Designing a minibinder for RatA

The target was the ribosome association toxin RatA from Alphaproteobacteria: MFMSIHSQEYLSDHSVKQIYSLITDIESYPEFLPWCGEAKVIDKFDNTIIADLSISFKYLTERYRSEVKLAPPKKSRAKIEVSTISGPFKYLNTTWELSSKGKGTLIKFNIDFCFKSTVLQKIIGIFFNKACEKMLAAFVSRANELYGK

The starting minibinder was: NNNMTREEKIAKKEAEIKIIKASMAHLKYLMKEYEKDPEKASPDEYQDYRMMKLFYLYLEEELEEVKQELKELKQ

Predicted complex (target, then binder):
């Protein structure tokens, strides 16, 4: 069974509300996320966002649609769950779990993906952890830019 | 990780370069196989081909990044 799972914890100096606001501001992703060319919110209902995103390199772009389920900050905890609805993936699931810790936030970041193609899964899987680390680092860098410190 | 010697960092970057180059060669082979008869490819095979091209470009950029990092480690 060929699956790729990445899990990472990070202690941020910023509040749960600040981190949640950053993660849920999806249309800003192209400003700071590597490989994200476009991001547009298509629909919102209940605690769900439907968004179209792209993976872009140079002139090549592959679009995918995601469903984003929100658990807004309550009792110093929040959660964001992202899953794909369309695209080249059998599935691509991302979970952000946010909890206050001291003056900041403990971020638990999990990505689980599977391509429809087993060959692509094997090749991309070699680089998957590094790509996920760059993604989390970009969110961390953006938080510092927006909120200071 | 953060406690690696300079020589260990260099060796790690050199190994990364070898892995990137091998992966690029594998993708190139698969893309050439697709290009032999693209009109008979299924929609899923075409989607795979598009992803192969995209990821090849990603690896080209990654390769140049790692080469630059290696150059900086060697001064």
């Amino acid at each position: 069974m060929f699956m790729s799972i990445h899990s990472q914890e990070y202690l941020s100096d910023h509040s749960v509300k600040q981190i949640y606001s950053l993660i849920t501001d999806i249309e800003s992703y192209p400003e700071f996320l590597p490989w994200c060319g476009e991001a547009k919110v298509i629909d919102k209902f209940d605690n769900t966002i439907i968004a179209d995103l792209s993976i872009s390199f140079k002139y090549l772009t592959e679009r995918y649609r995601s469903e984003v389920k929100l658990a807004p900050p309550k009792k110093s905890r929040a959660k964001i769950e992202v899953s794909t609805i369309s695209g080249p993936f059998k599935y691509l699931n991302t979970t952000w779990e946010l909890s206050s810790k001291g003056k900041g936030t403990l971020i638990k970041f999990n990505i689980d993906f599977c391509f429809k193609s087993t060959v692509l899964q094997k090749i991309i899987g070699i680089f998957f952890n590094k790509a996920c680390e760059k993604m989390l680092a970009a969110f961390v860098s953006r938080a510092n830019e927006l909120y200071g410190k | 990780n953060n406690n690696m010697t300079r020589e260990e960092k260099i060796a790690k970057k050199e190994a990364e370069i070898k892995i990137i180059k091998a992966s690029m060669a594998h993708l190139k082979y698969l893309m050439k196989e697709y290009e032999k008869d693209p009109e008979k490819a299924s929609p899923d095979e075409y989607q795979d081909y598009r992803m192969m091209k995209l990821f090849y470009l990603y690896l080209e950029e990654e390769l140049e990044e790692v080469k630059q990092e290696l150059k900086e480690l060697k001064q």

Every structure and binding effect described here was predicted by computation rather than measured.

The first trial, H26E with M31I in the binder's first helix, was predicted to leave binding about the same. Glu26 kept the histidine's contact with target Ile123 and added a salt bridge to target Lys122, for no evident gain. Neither residue at position 31 engaged the target steadily. The starting design remained the incumbent.

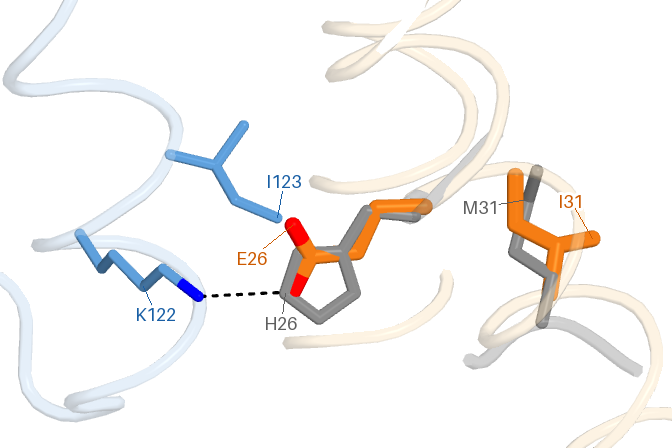
H26E and M31I near target Lys122 and Ile123, with old side chains gray, new ones orange and target residues blue. Throughout, dashed lines are the polar contacts of just the one model drawn; the text counts only contacts that most of the models share.

Pairing H26I with E61Q also made little difference to predicted binding. Ile26 still rested against target Ile123, while on the second helix Gln61 only grazed target Trp35 and Phe57, where the glutamate had leaned on Phe57. Neither original side chain seemed essential.

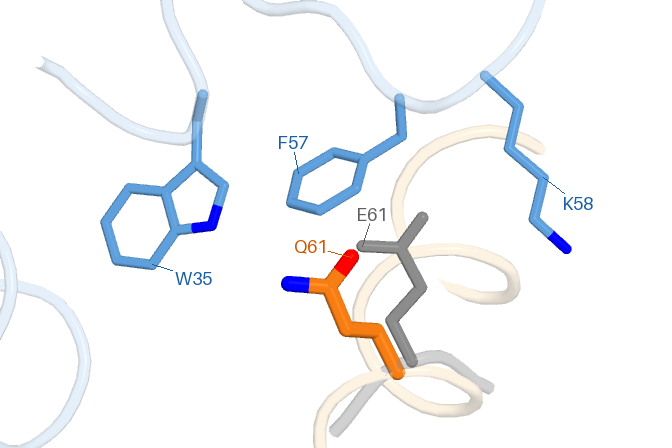
E61Q beside target Trp35, Phe57 and Lys58.

H26E with L57D was predicted to diminish binding. Binder Leu57 had lain against Phe57, Lys58 and Leu60, around a target loop, and the shorter aspartate lost Leu60. Since Glu26 had been tolerated earlier and made the same contacts here, the likelier cause was a charged group on a largely greasy patch.

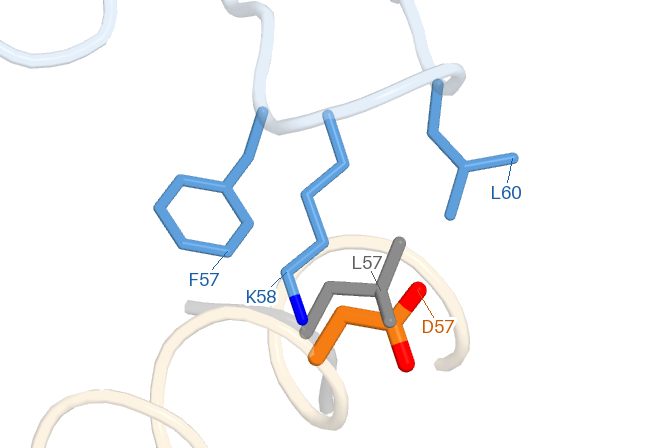
L57D with target Phe57, Lys58 and Leu60.

M51F and K53R, both in the second helix, were predicted to boost binding, and this design became the incumbent. Met51 had touched target Glu62, Pro88, Phe115 and Leu120. Phe51 kept Pro88 and Phe115 and traded the others for Ile124, while Arg53 met target Leu60 just as the lysine had. A rigid ring may fill this hydrophobic site better, although the mutations were not separated. Binder Asp44 also gained a salt bridge to target Lys116.

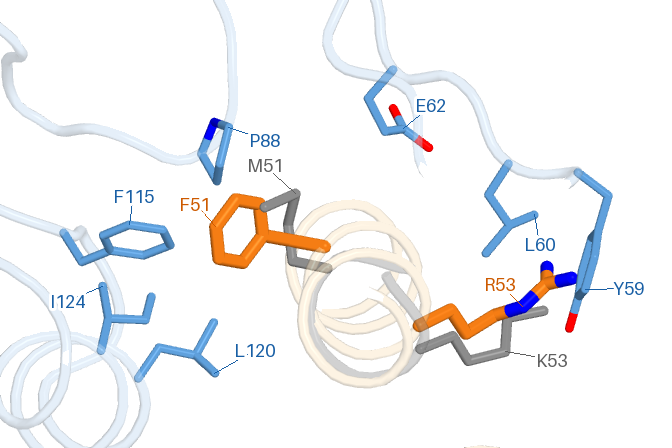
M51F and K53R among target Leu60, Glu62, Pro88, Phe115, Leu120 and Ile124.

Next came L59N with E62F, predicted to diminish binding sharply. Asn59 still touched target Phe127, but offered it a polar amide in place of leucine. Phe62 lay along Ile126, Phe127 and Lys130 on the target's helix, giving up the glutamate's salt bridges to Lys130 and Lys134. Binder Glu16 lost its bridge to Lys130 too. The added nonpolar contact apparently could not make up for these changes.

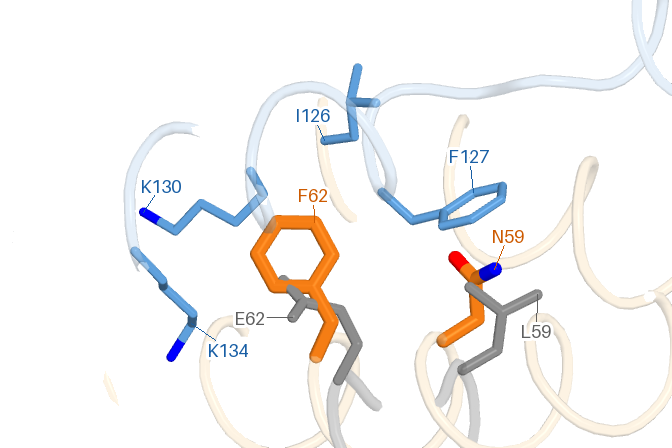
E62F and L59N near target Ile126, Phe127, Lys130 and Lys134.

F51M with F55Y was likewise predicted to diminish binding greatly. The restored methionine touched target Leu120 instead of Ile124. Tyr55 made a hydrogen bond to the backbone of target Ile123, but lost the phenylalanine's contact with target Phe127. Undoing M51F may explain some of the drop, and a hydroxyl may be awkward in such nonpolar surroundings.

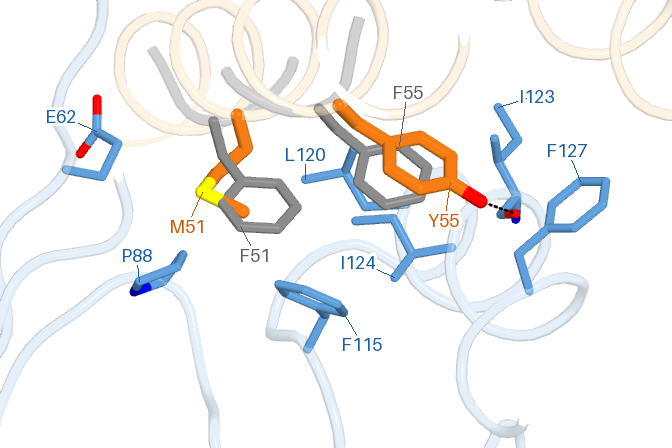
F51M and F55Y among target Pro88, Phe115, Leu120, Ile123, Ile124 and Phe127.

For L54I with L59F, the prediction was again greatly diminished binding. Binder Leu54 had spanned target Ile55, Phe57, Leu60 and Glu62, and isoleucine, which branches closer to the backbone, reached only Leu60 and Glu62. The bulkier Phe59 kept target Phe127 and added Ile124, while binder Ser23 lost touch with Phe127. Both mutations stayed hydrophobic, so shape probably mattered.

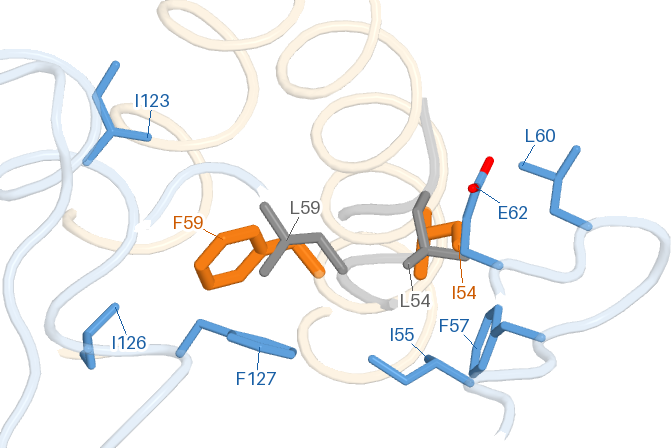
L54I and L59F with target Ile55, Phe57, Leu60, Glu62 and Phe127.

The trial of F51Y and E62Q was predicted to diminish binding. Tyr51 touched target Glu62 and Pro88 but left Phe115 and Ile124, perhaps because its hydroxyl suited that hydrophobic site poorly. On the binder, Gln62 replaced the salt bridges to target Lys130 and Lys134 with a hydrogen bond to Lys134. Either loss could have been responsible.

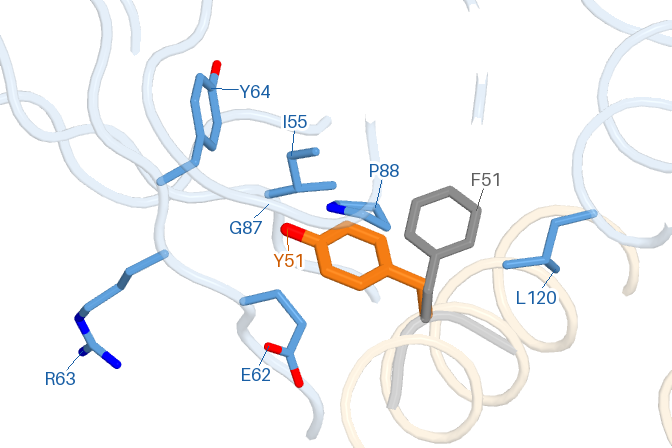
F51Y near target Ile55, Glu62, Tyr64, Pro88 and Leu120.

L30F together with Y58L was predicted to diminish binding steeply. Phe30 settled against target Val119 and Ile123, which the leucine had only brushed. Leu58 kept the tyrosine's partners, target Trp35 and Phe57, and added Phe127. However, binder Ile19, Ile20 and Ser23 all came away from Phe127, suggesting that the local gains displaced the first helix.

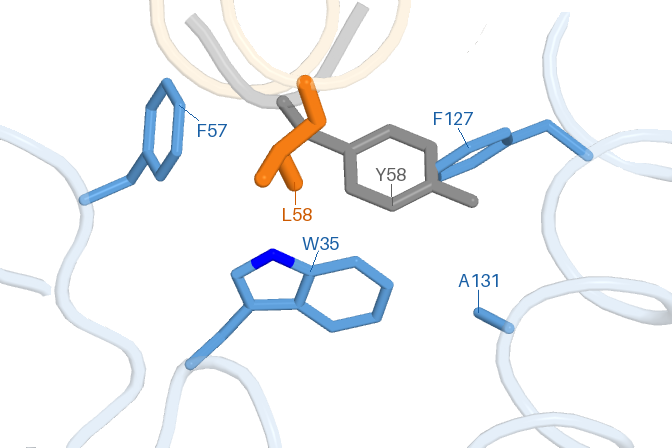
Y58L among target Trp35, Phe57, Phe127 and Ala131.

With L57V and E61M, predicted binding hardly moved. Val57 kept target Phe57 and Lys58 but no longer reached Tyr59 or Leu60, and Met61 took over the glutamate's contact with Phe57. Valine thus touched the same residues as the earlier aspartate, hinting that the aspartate's charge had mattered more than its length.

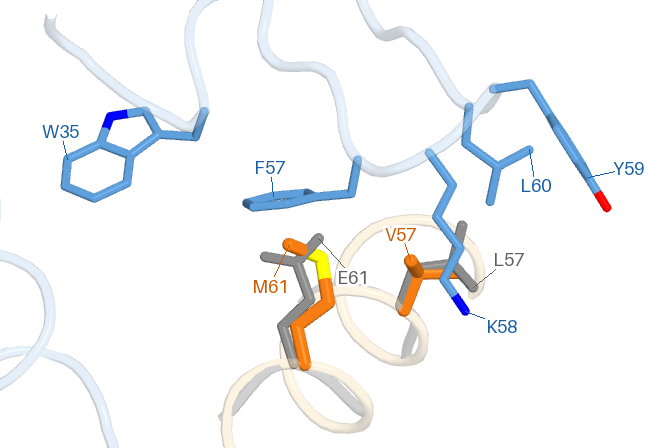
L57V and E61M beside target Phe57, Lys58, Tyr59 and Leu60.

L27F with Y58I was predicted to diminish binding. Phe27 extended the leucine's contact with target Ile123 to Leu120 and Ile124, and Ile58 still touched target Trp35 and Phe57. Binder Glu60 lost its salt bridge to target Lys58, but the contacts otherwise explain little. Both replacements of Tyr58 had accompanied a decline, so its ring may matter, although each came with a new phenylalanine in the first helix.

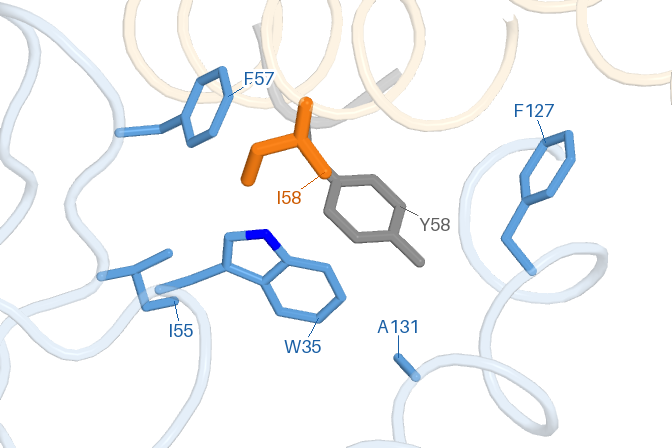
Y58I near target Trp35, Ile55, Phe57 and Phe127.

Combining L27N and E61A was predicted to diminish binding markedly. Asn27 lost the leucine's hold on target Ile123, and Ala61 no longer reached target Phe57. With neither new residue making steady contact, the binder had probably weakened its grip on both the target's helix and its strand.

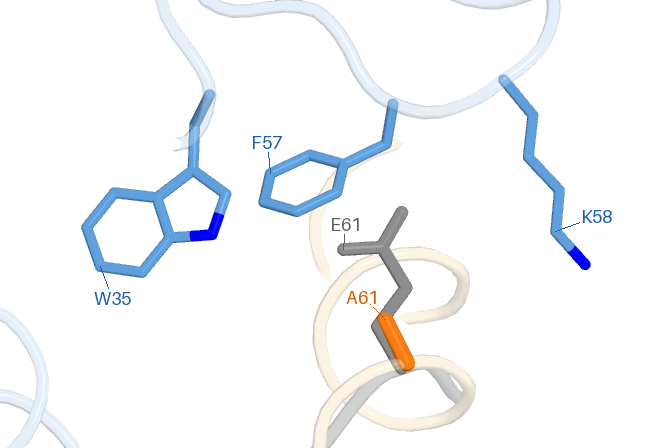
E61A near target Trp35, Phe57 and Lys58.

Diminished binding was also predicted for Q47I with F55M. Ile47 added target Gly87 to the glutamine's contact with Pro88 in the same loop. Met55 held on to target Ile124 but lost Phe127. Tyrosine at this position had lost Phe127 too, suggesting that the contact between the phenylalanines was valuable.

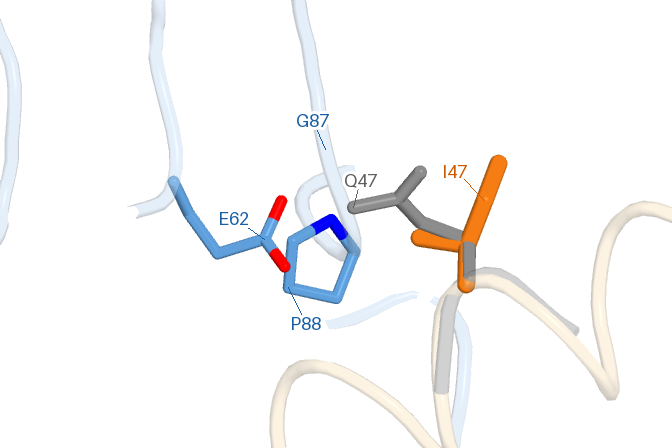
Q47I beside target Glu62, Gly87 and Pro88.

H26W and E61V together were predicted to diminish binding. Trp26 reached target Val119 as well as Ile123, whereas Val61, like alanine before it, lost steady contact with target Phe57. A short side chain at position 61 may have been the problem, though the bulky tryptophan could not be ruled out.

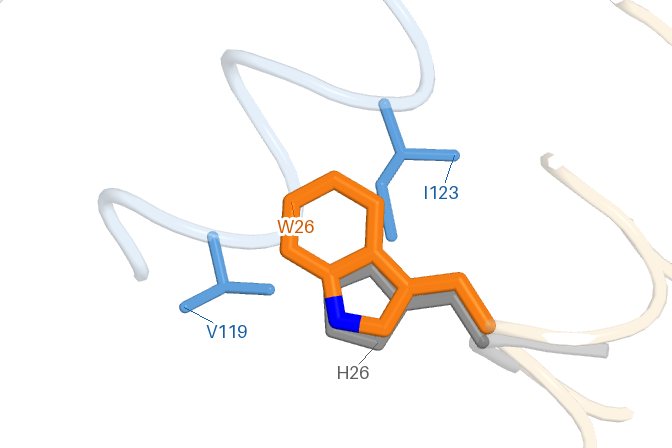
H26W against target Val119 and Ile123.

K12A with L57W was predicted to boost binding, giving a new incumbent. Position 12, in the first helix, made no steady target contact before or after. Trp57 lay against target Phe57, Lys58 and Leu60, though the leucine's contact with Tyr59 disappeared, as did the salt bridge from binder Glu60 to Lys58. The broad indole may cover this patch better, but the contacts do not establish that, and alanine may have helped by favoring the helix.

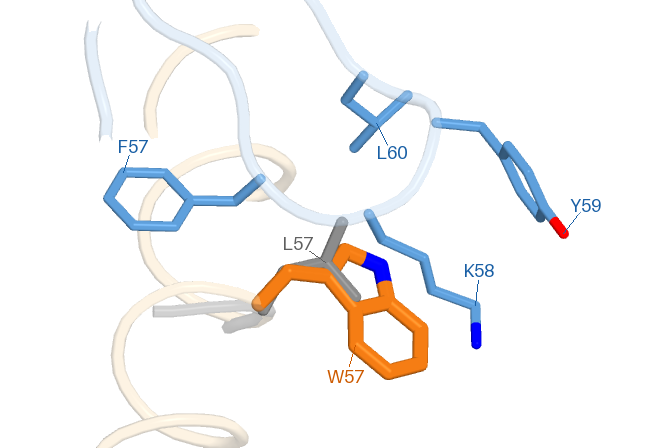
L57W with target Phe57, Lys58, Tyr59 and Leu60.

R53K with E61I left predicted binding essentially unchanged, and the incumbent stayed. Lys53 touched target Leu60 as arginine had, and Ile61 preserved the contact with target Phe57. This tolerance of lysine suggested that Phe51 had supplied most of the earlier gain from M51F and K53R.

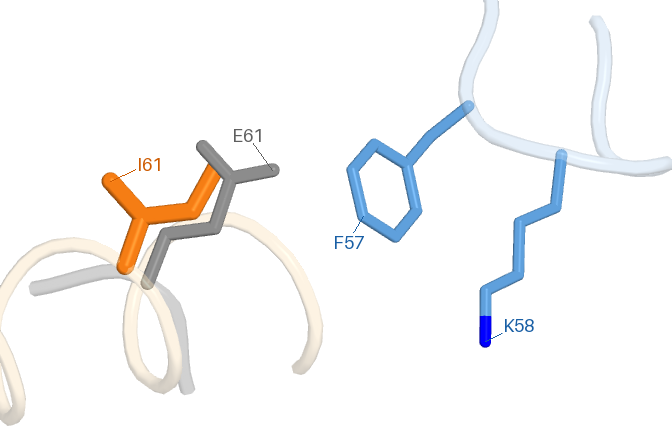
E61I beside target Phe57 and Lys58.

The best design overall carried K12A, M51F, K53R and L57W. It was predicted to bind better than the starting design, and its interface was modelled with confidence: NNNMTREEKIAAKEAEIKIIKASMAHLKYLMKEYEKDPEKASPDEYQDYRFMRLFYWYLEEELEEVKQELKELKQ

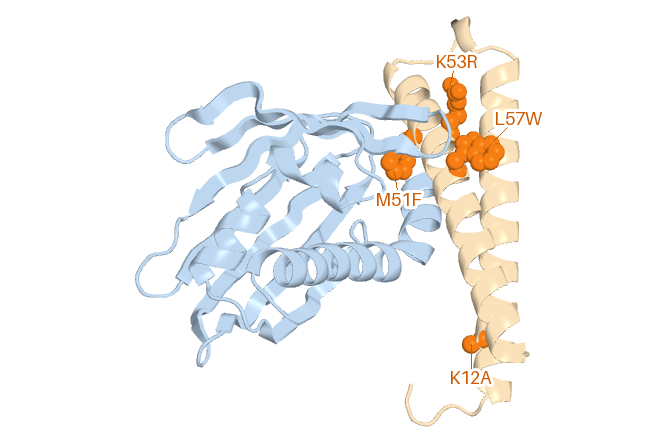
The final complex, with the target pale blue, the binder pale orange and side chains that differ from the start as orange spheres.

What the predictions favor against RatA is a closely fitted hydrophobic face, carried mostly by the binder's second helix. They favor phenylalanine at 51 for target Pro88, Phe115 and Ile124, phenylalanine at 55 for Ile124 and Phe127, and leucine at 59 for Phe127. Binder Leu54, Trp57 and Tyr58 gather around target Phe57, and position 61 seems to need reach toward that ring more than charge. From the first helix, Ile19, Ile20 and Ser23 should stay against target Phe127, and Leu27 against Ile123. An acidic edge of binder Glu16, Glu62 and Glu65 suits target Lys130 and Lys134.

Because mutations came in pairs, the cautions are inferences. The predictions argue against hydroxyls at 51 and 55, polar residues at 27 and 59, aspartate at 57, isoleucine at 54, aliphatic residues at 58, short side chains at 61 and removing the charge at 62. Extra bulk at 26, 27, 30 or 59 also accompanied weaker predicted binding, even though it reached more of the target.